The target is a cupin type-2 domain-containing protein from an Acidobacteriota bacterium.

Target sequence: MHPDAIPMVHMPGTPECFVMAAQQGDPGKEASILKMKGGAGCSVPWHWHPSTENIMMVSGTAHTAIKNEKPVQLSAGSFLSVPPQHVMNFVCVRECTLFVYTDGPFAIHYVDDAGKEITSDEALKKK

Starting nanobody, with residues counted straight along the chain rather than by an antibody scheme: EVQLVESGGGLVQAGGFLRLSCELRGSTFNLNAWAWFRQAPGKEREFVAGMSSSPTYAEFVKGRFTISRDNAKSTVYLQMSSLKPEDTAIYFCARGLYYSDVRDEDYMVYWGRGTQVTVSS

Co-folded model of the target and the binder:
Amino acid sequence: MHPDAIPMVHMPGTPECFVMAAQQGDPGKEASILKMKGGAGCSVPWHWHPSTENIMMVSGTAHTAIKNEKPVQLSAGSFLSVPPQHVMNFVCVRECTLFVYTDGPFAIHYVDDAGKEITSDEALKKK
Amino acid sequence: EVQLVESGGGLVQAGGFLRLSCELRGSTFNLNAWAWFRQAPGKEREFVAGMSSSPTYAEFVKGRFTISRDNAKSTVYLQMSSLKPEDTAIYFCARGLYYSDVRDEDYMVYWGRGTQVTVSS
């Protein structure tokens, strides 16, 4: 199978507006590289990963922050590394395509404003 | 494309009232917080009112303004009463993450163009 032929699908526990394809490794078990695509207005609310997440923007514009830090805008060529267990968000302001390398399982953990862990159903419910 | 469109501004006498509206055009996901900010000439933009799980108001509002939303119309409102000349400003609506601090404009992802409110003596 050619590397570019891997279909992009929605990963359970993530916003429905993101699709992704593992380019290397199994994100459920180990370090992996994901190609991700999200439409304009697509956001991942406050969450953390148990692994370092390395974000490499290919196209589009994103708005992102580590909680209690000043938000930054990312565009094509931008790189951001988020340490394990740091609470962050990520919003595609315009349609975005990116690669994400995690140095362990992807595992996504959502939190509320107080930092208390909540389920993905609670975090991703439209309000 | 995602856009915020404000309306309802205008000229009103002191003590009067206005209702501002802001409609979201396009779709967003998990960007459910609304905020109103204002900017008077020569001053920095400042928070007026916001809504995530519940409403939040700037201290200067002192019960005079009420924020509300109509999710079916993708619209937020600012009902302003007991208006004072110092309320004269351009009013901007903004949209950000549901769990963000709605007072902090840095967490707003989309902004409207603003609507002018002028309060005369």

Every structure and every binding effect described here is a computational prediction, not a measurement.

Curator note: with Thr28→His and Val109→Trp in place, the starting design, our first parent, is predicted to bind the target far worse. Thr28, in the first binding loop (CDR1), lies against the target's Gly41. Val109, in the third loop (CDR3), sits against the target's His63 and Val91. The model finds no trustworthy placement for the candidate, so its new contacts cannot be read. Trp is much bulkier than Val, and crowding at 109 may contribute, but the two substitutions are not separated. The parent stays.

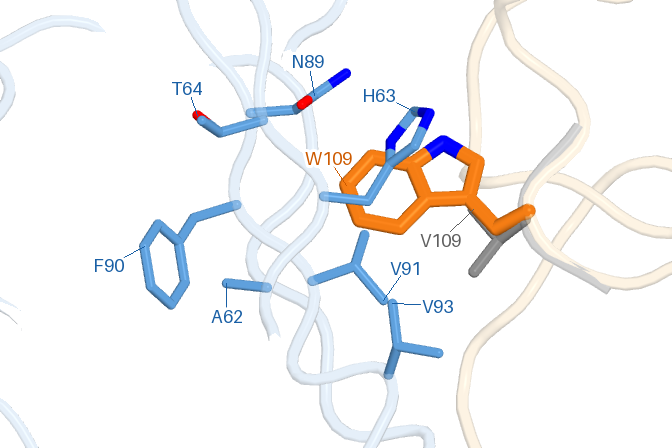
Close-up of Val109→Trp, laid onto the parent's pose, with the old side chain in gray, the new one in orange and target residues including His63, Asn89 and Val91 in blue. Dashes in these pictures mark polar contacts in a single prediction; the description keeps to bonds found in a majority of the models.

It would seem that Thr28→Ser with Trp34→Tyr leaves predicted affinity for the target higher, by a plain margin. Both positions are in CDR1. Ser28 makes only light contact with the target's Gly41, less than Thr28 did, and residue 34 has no steady target contact before or after. Elsewhere, the binder's Ser100 gains a hydrogen bond to the target's Trp46, while Phe29 gives up some backbone hydrogen bonding with Gly41 and Ser43 and its contact with Lys126. These mixed changes do not clearly explain the gain. This candidate becomes the parent.

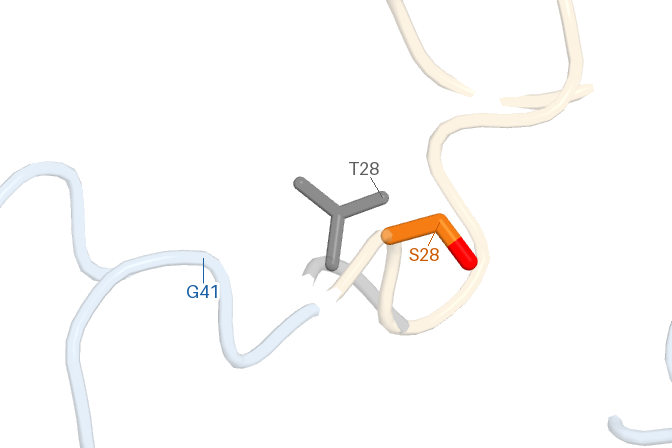
Close-up of Thr28→Ser beside the target's Gly41.

On the matter of Tyr98→Gln and Tyr107→Trp, both in CDR3, predicted binding is about unchanged. Tyr98 rests on the target's Lys127; Gln98 touches Lys127 and Trp46 only lightly. Tyr107 lies against the target's Trp46, Ala65 and Pro71, and its side chain hydrogen-bonds to the backbone of Asn68 and Glu69. Trp107 keeps the first set of contacts and loses those hydrogen bonds. Perhaps a second large aromatic ring is enough to hold this spot. The binder's Asn30 also loses its contacts with Ser43 and Pro45. The parent stays.

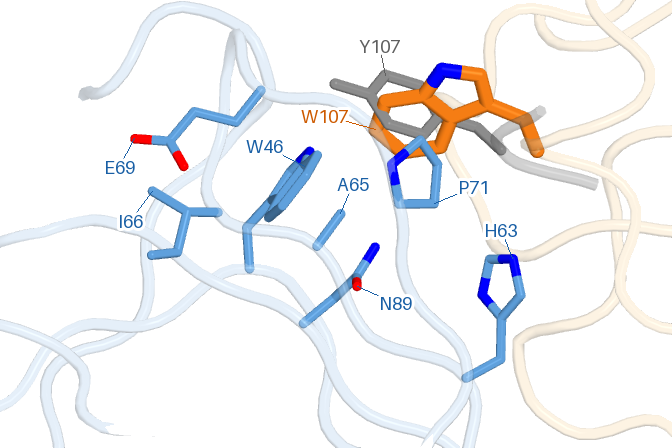
Close-up of Tyr107→Trp among target residues including Trp46, Ala65, Glu69 and Pro71.

Curator note: with Asp106→Gly and Tyr107→Ile in place, the binder is predicted to bind the target far worse. In the parent, Asp106 of CDR3 uses its backbone to hydrogen-bond His63, pairs its negative charge with the target's Lys70 and lies against Pro71. Its neighbor Tyr107 has the contacts just described. The candidate has no reliable modelled placement. Gly has no charge to offer Lys70 and Ile has no aromatic ring, so either change could hurt; the pair does not say which. The parent is kept.

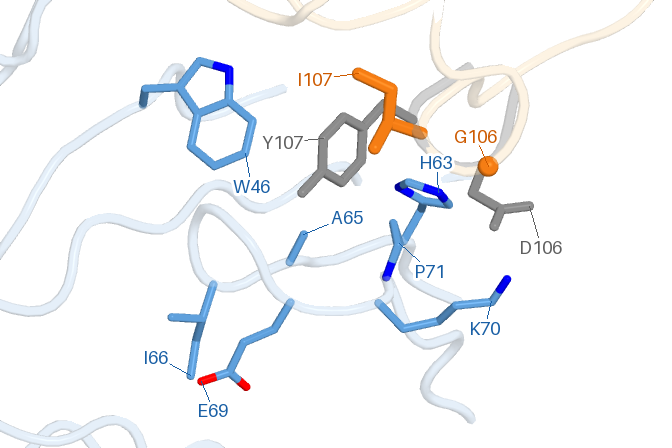
Close-up of Tyr107→Ile and Asp106→Gly, laid onto the parent's pose, near target residues including Trp46, His63, Lys70 and Pro71.

It would seem that Leu31→Trp with Tyr107→Ile leaves predicted affinity for the target much lower. Leu31, in CDR1, sits against the target's Val91, and Tyr107 is again the CDR3 residue on Trp46 and Pro71. The model does not settle on a pose for this candidate either. Tyr107→Ile has now appeared in two heavy losses with different partners. That makes it a suspect, not a proven cause, since Trp is also far larger than Leu. The parent does not change.

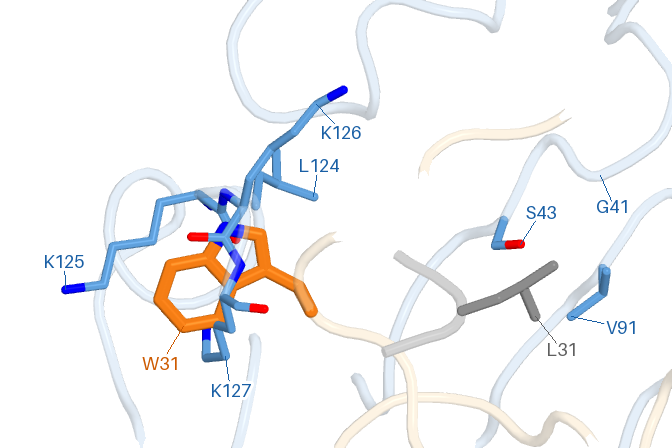
Close-up of Leu31→Trp, laid onto the parent's pose, near target residues including Gly41, Ser43 and Val91.

On the matter of Ser53→His and Asp106→Val, predicted binding suffers badly. Ser53, in the second loop (CDR2), only grazes the target's Asp113. Asp106 makes its backbone hydrogen bond to His63, its charge pair with Lys70 and its contact with Pro71. No dependable placement emerges for the candidate. Val is uncharged and cannot pair with Lys70, which may be part of the trouble, though His53 arrives at the same time. The parent stays.

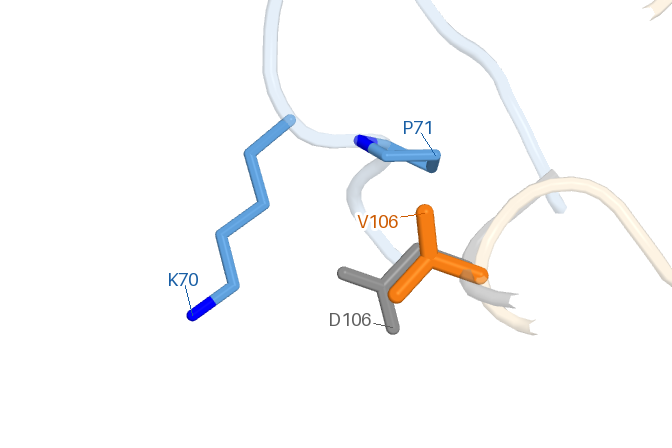
Close-up of Asp106→Val near the target's Lys70 and Pro71.

Curator note: with Phe29→Tyr and Asn32→Asp in place, the binder is predicted to bind the target far better. Both sit in CDR1. Tyr29 keeps what Phe29 had: contact with the target's Cys17, Gly41 and Cys42, and a backbone hydrogen bond to Ser43. Asn32 had only light contact with Lys125 and Lys127. Asp32 rests on Lys126 and Lys127, forms a salt bridge with Lys126, and hydrogen-bonds through its side chain to the backbone of Lys127. A negative charge facing lysines is a likely contributor, although the pair was not split. The binder's Ser28 also gains a hydrogen bond to Lys126. This candidate is the new parent.

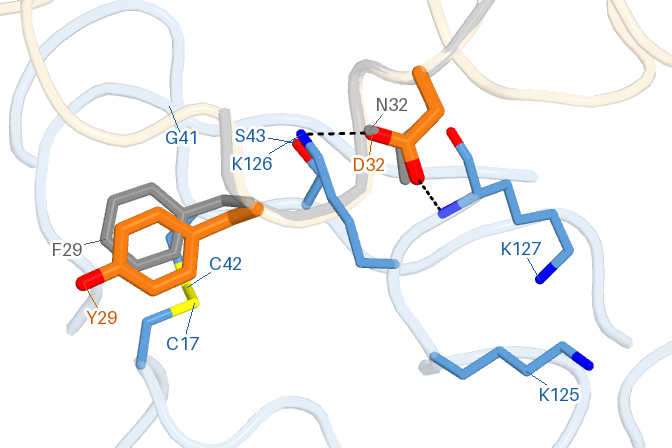
Close-up of Phe29→Tyr and Asn32→Asp among target residues including Cys17, Ser43, Lys126 and Lys127.

It would seem that Ser27→Pro with Ser100→Pro leaves predicted affinity for the target much lower. Ser27, in CDR1, lightly touches the target's Ala40 and Gly41; Pro27 touches only Ala40. In CDR3, Ser100 hydrogen-bonds to Trp46, whereas Pro100 merely brushes Asp113. Further away, Val2 in the framework loses Ala40, and Asp32 loses its salt bridge with Lys126. Losing that charge pair may account for some of the drop. The parent remains.

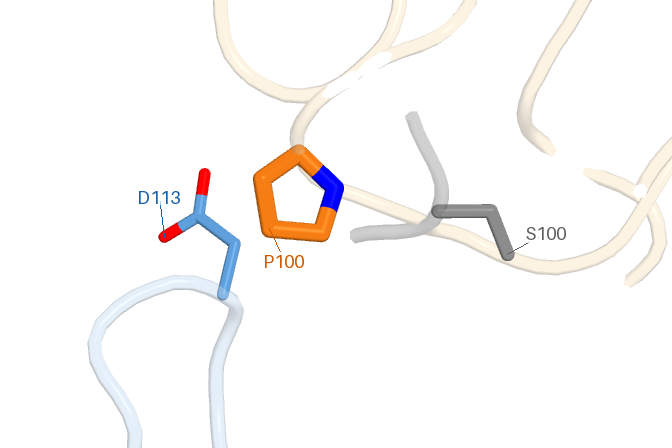
Close-up of Ser100→Pro near the target's Asp113, with the old binder laid onto the new pose.

On the matter of Asn30→His and Tyr110→Asp, predicted binding suffers by a large margin. Asn30, in CDR1, hydrogen-bonds through its side chain to the backbone of the target's Ser43 and sits on Pro45. Tyr110, in CDR3, does the same to the backbone of Gly41, Cys92 and Val93, and lies against Gly41 and Val93. The candidate's pose cannot be trusted. Asp is smaller than Tyr and has no ring, so it may fill this spot poorly, but His30 is not ruled out as a cause. The parent stays.

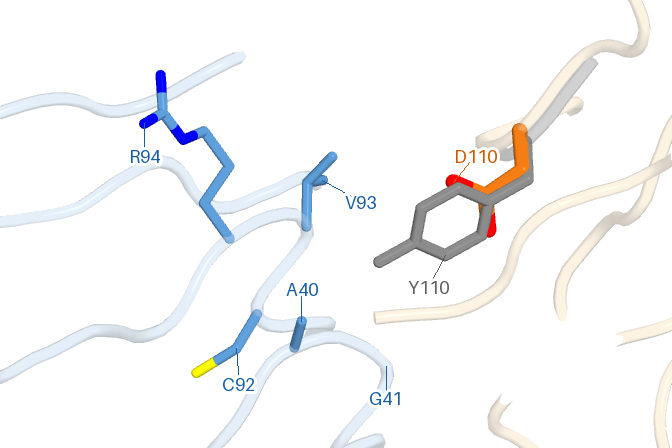
Close-up of Tyr110→Asp, laid onto the parent's pose, near target residues including Gly41, Cys92 and Val93.

Curator note: with Tyr29→Lys and Tyr99→Thr in place, the binder is predicted to bind the target far worse. In CDR1, Tyr29's contacts with Cys17, Gly41 and Cys42 disappear, as does its hydrogen bond to Ser43; Lys29 only skims Lys126. In CDR3, Tyr99 rests on the target's Asp112 and Asp113, while Thr99 contacts Trp46 and Asp113 and hydrogen-bonds to Trp46. A positive side chain beside Lys126 is plausibly unwelcome, though Thr99 may share the blame. The parent is retained.

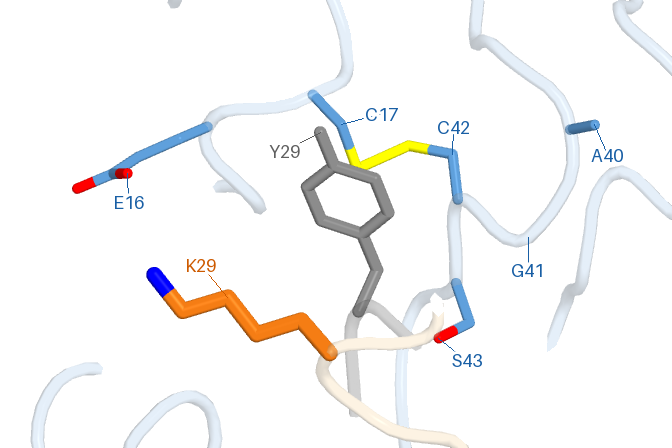
Close-up of Tyr29→Lys near target residues including Cys17, Gly41, Cys42 and Ser43.

It would seem that Ser27→Pro with Tyr99→Phe leaves predicted affinity for the target much lower. Pro27 keeps Ser27's light touch on Ala40 and Gly41. Phe99 actually reaches more of the target than Tyr99: Trp46, Asp112, Asp113 and Ile118, plus a backbone hydrogen bond to Trp46. Meanwhile Val2 loses Ala40, Ser28 loses its hydrogen bond to Lys126, and Tyr29 loses Gly41. The contacts at the two substituted positions do not explain so large a drop. The parent stands.

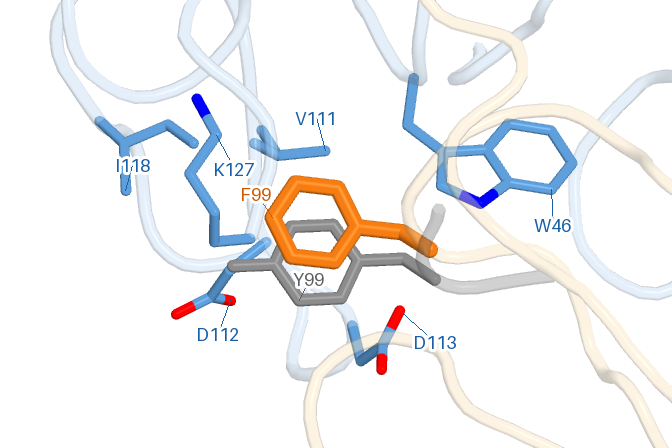
Close-up of Tyr99→Phe near target residues including Trp46, Asp112, Asp113 and Ile118.

On the matter of Asp32→Tyr and Asp106→Ile, predicted binding suffers greatly. Asp32 is the CDR1 residue that pairs with the target's Lys126 and hydrogen-bonds to the backbone of Lys127. Asp106, in CDR3, makes a backbone hydrogen bond to His63 and touches Pro71; its pairing with Lys70 is not seen in this parent. The candidate yields no credible pose. Tyr has no negative charge for Lys126, a reasonable partial explanation, but Ile106 could matter as well. The parent stays.

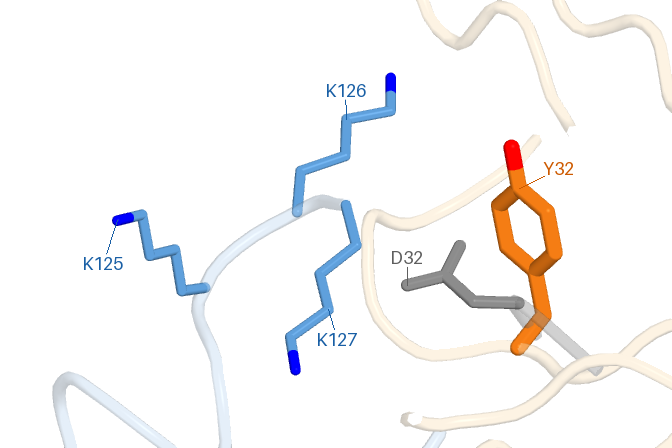
Close-up of Asp32→Tyr near the target's Lys125, Lys126 and Lys127.

Curator note: with Leu31→Phe and Tyr99→Lys in place, the binder is predicted to bind the target far worse. In CDR1, Phe31 keeps Leu31's contact with Gly41 and adds Val91. In CDR3, Lys99 keeps Asp112 and Asp113, adds Trp46 and forms a salt bridge with Asp113. Yet Ser28 loses its hydrogen bond to Lys126, and Asn30 loses both Ser43 and Pro45. On paper the substituted positions gain contacts, so the listed interactions do not account for the size of the loss. The parent is unchanged.

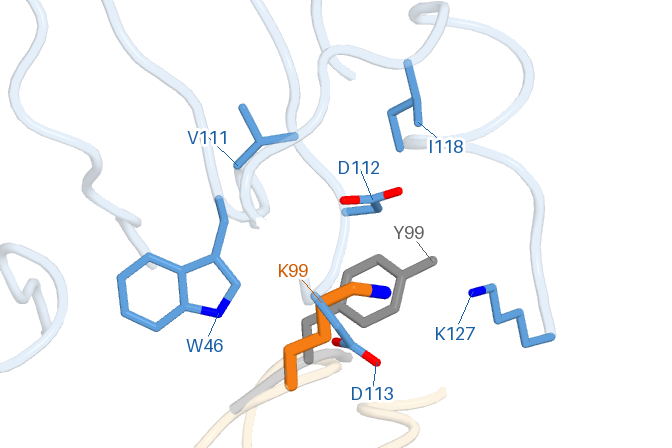
Close-up of Tyr99→Lys near target residues including Trp46, Asp112 and Asp113.

It would seem that Tyr99→His with Tyr107→Thr leaves predicted affinity for the target much lower. Both are in CDR3. Tyr99 rests on Asp112 and Asp113; Tyr107 lies against Trp46 and Pro71, with a side-chain hydrogen bond to the backbone of Glu69. The model gives no usable placement for the replacements. Thr lacks the ring that Tyr107 lays against Trp46 and Pro71, which may hurt, but His99 could be equally responsible. The parent stays.

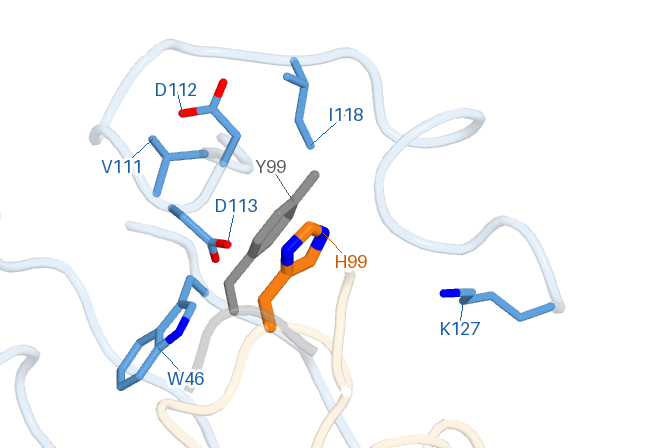
Close-up of Tyr99→His near target residues including Trp46, Asp112 and Asp113.

On the matter of Tyr99→Met and Val109→Leu, again both in CDR3, predicted binding suffers heavily. Tyr99 has its contacts with the two aspartates, and Val109 sits between the binder and the target's His63 and Val91. The candidate's placement is too uncertain to interpret. Leu is only modestly larger than Val, yet even that may be too much at 109; equally, Met99 lacks an aromatic ring. The parent stays.

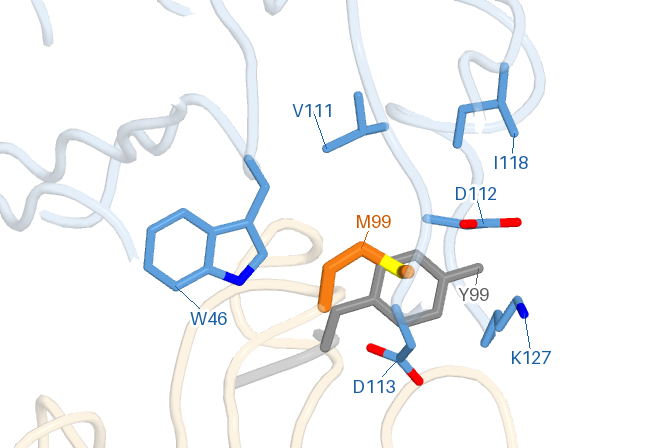
Close-up of Tyr99→Met near target residues including Trp46, Asp112 and Asp113.

Curator note: with Ser53→Arg and Met108→Leu in place, the binder is predicted to bind the target about equally well. In CDR2, Ser53 hydrogen-bonds to the target's Asp113, and Arg53 replaces this with salt bridges to Asp112 and Asp113. In CDR3, Met108 touches His63 lightly, and Leu108 has no steady contact. The opposite charges match well, but the new salt bridges bring no net predicted gain. The parent stays.

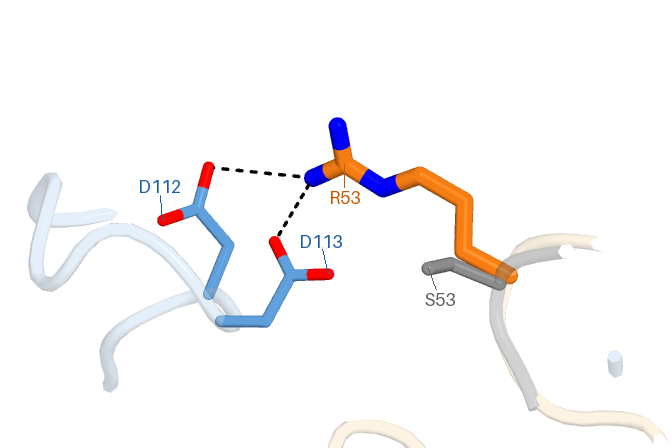
Close-up of Ser53→Arg near the target's Asp112 and Asp113.

It would seem that Ser27→Asn with Tyr29→His leaves predicted affinity for the target about where it was. In CDR1, Asn27 keeps the light touch on Ala40 and Gly41. His29 still lies against Cys17, Gly41 and Cys42, but exchanges Tyr29's backbone hydrogen bond to Ser43 for a side-chain one to the backbone of Ala40. Another aromatic ring seems able to serve at 29. The parent stays.

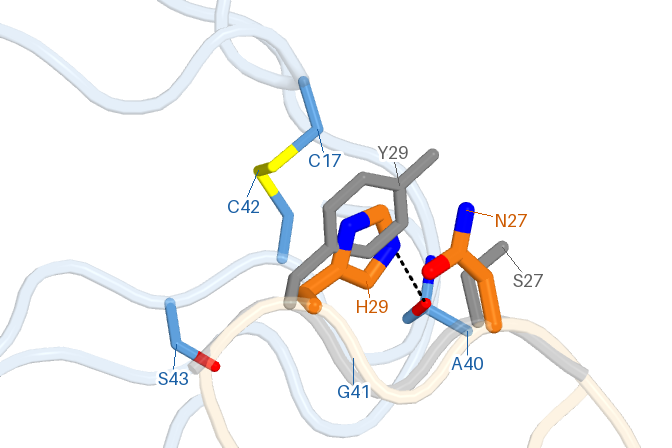
Close-up of Tyr29→His and Ser27→Asn near target residues including Cys17, Ala40, Gly41 and Ser43.

The best design overall is therefore the parent that has stood since Phe29→Tyr and Asn32→Asp came in. It differs from the start by those two plus Thr28→Ser and Trp34→Tyr, and it is predicted to bind far better than the start.

Final sequence: EVQLVESGGGLVQAGGFLRLSCELRGSSYNLDAYAWFRQAPGKEREFVAGMSSSPTYAEFVKGRFTISRDNAKSTVYLQMSSLKPEDTAIYFCARGLYYSDVRDEDYMVYWGRGTQVTVSS

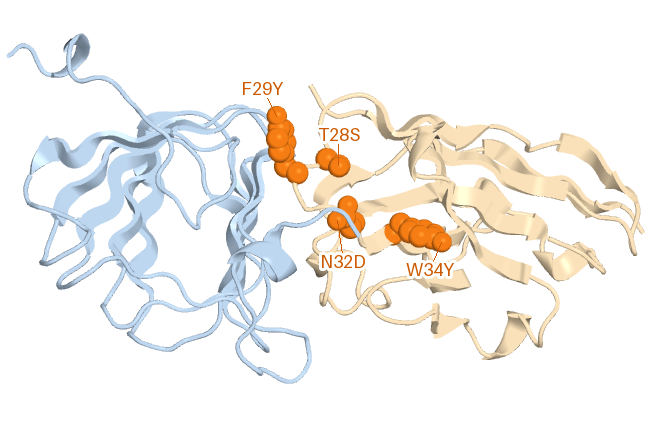
The whole final complex, with the target in pale blue, the binder in pale orange and the side chains that differ from the start as orange spheres.

What, then, do the predictions favor against this target? At its lysine-rich end, Lys126 and Lys127, they favor a negative side chain at binder position 32. Asp there arrives with the largest gain, and replacing it with Tyr accompanies a large loss, though a second substitution was present both times. Position 29 favors an aromatic ring against Cys17, Gly41 and Cys42: Phe, Tyr and His are all tolerated, while Lys coincides with a heavy loss.

In CDR3, position 107 favors a large aromatic residue against Trp46 and Pro71. Trp is about as good as Tyr, whereas Ile and Thr appear only in poor candidates. Asp106 is best left alone, since Gly, Val and Ile all accompany large losses. So is Tyr99, where Thr, Phe, Lys, His and Met all do the same, even when modelled contacts increase. Val109 favors staying small and nonpolar beside His63 and Val91, and Tyr110 favors keeping its ring and its hydrogen bonds to the target's backbone. Leu31 also looks best unchanged, as both Trp and Phe fare badly there. Every one of these losses involved a paired substitution, so each lesson is a lean, not a proof.

Position 53 is more forgiving: Arg is tolerated facing Asp112 and Asp113, though it adds nothing overall. The things to avoid are positive charge near Lys126, Pro at position 27, which appears in two poor candidates, and the assumption that more contacts must mean better predicted binding.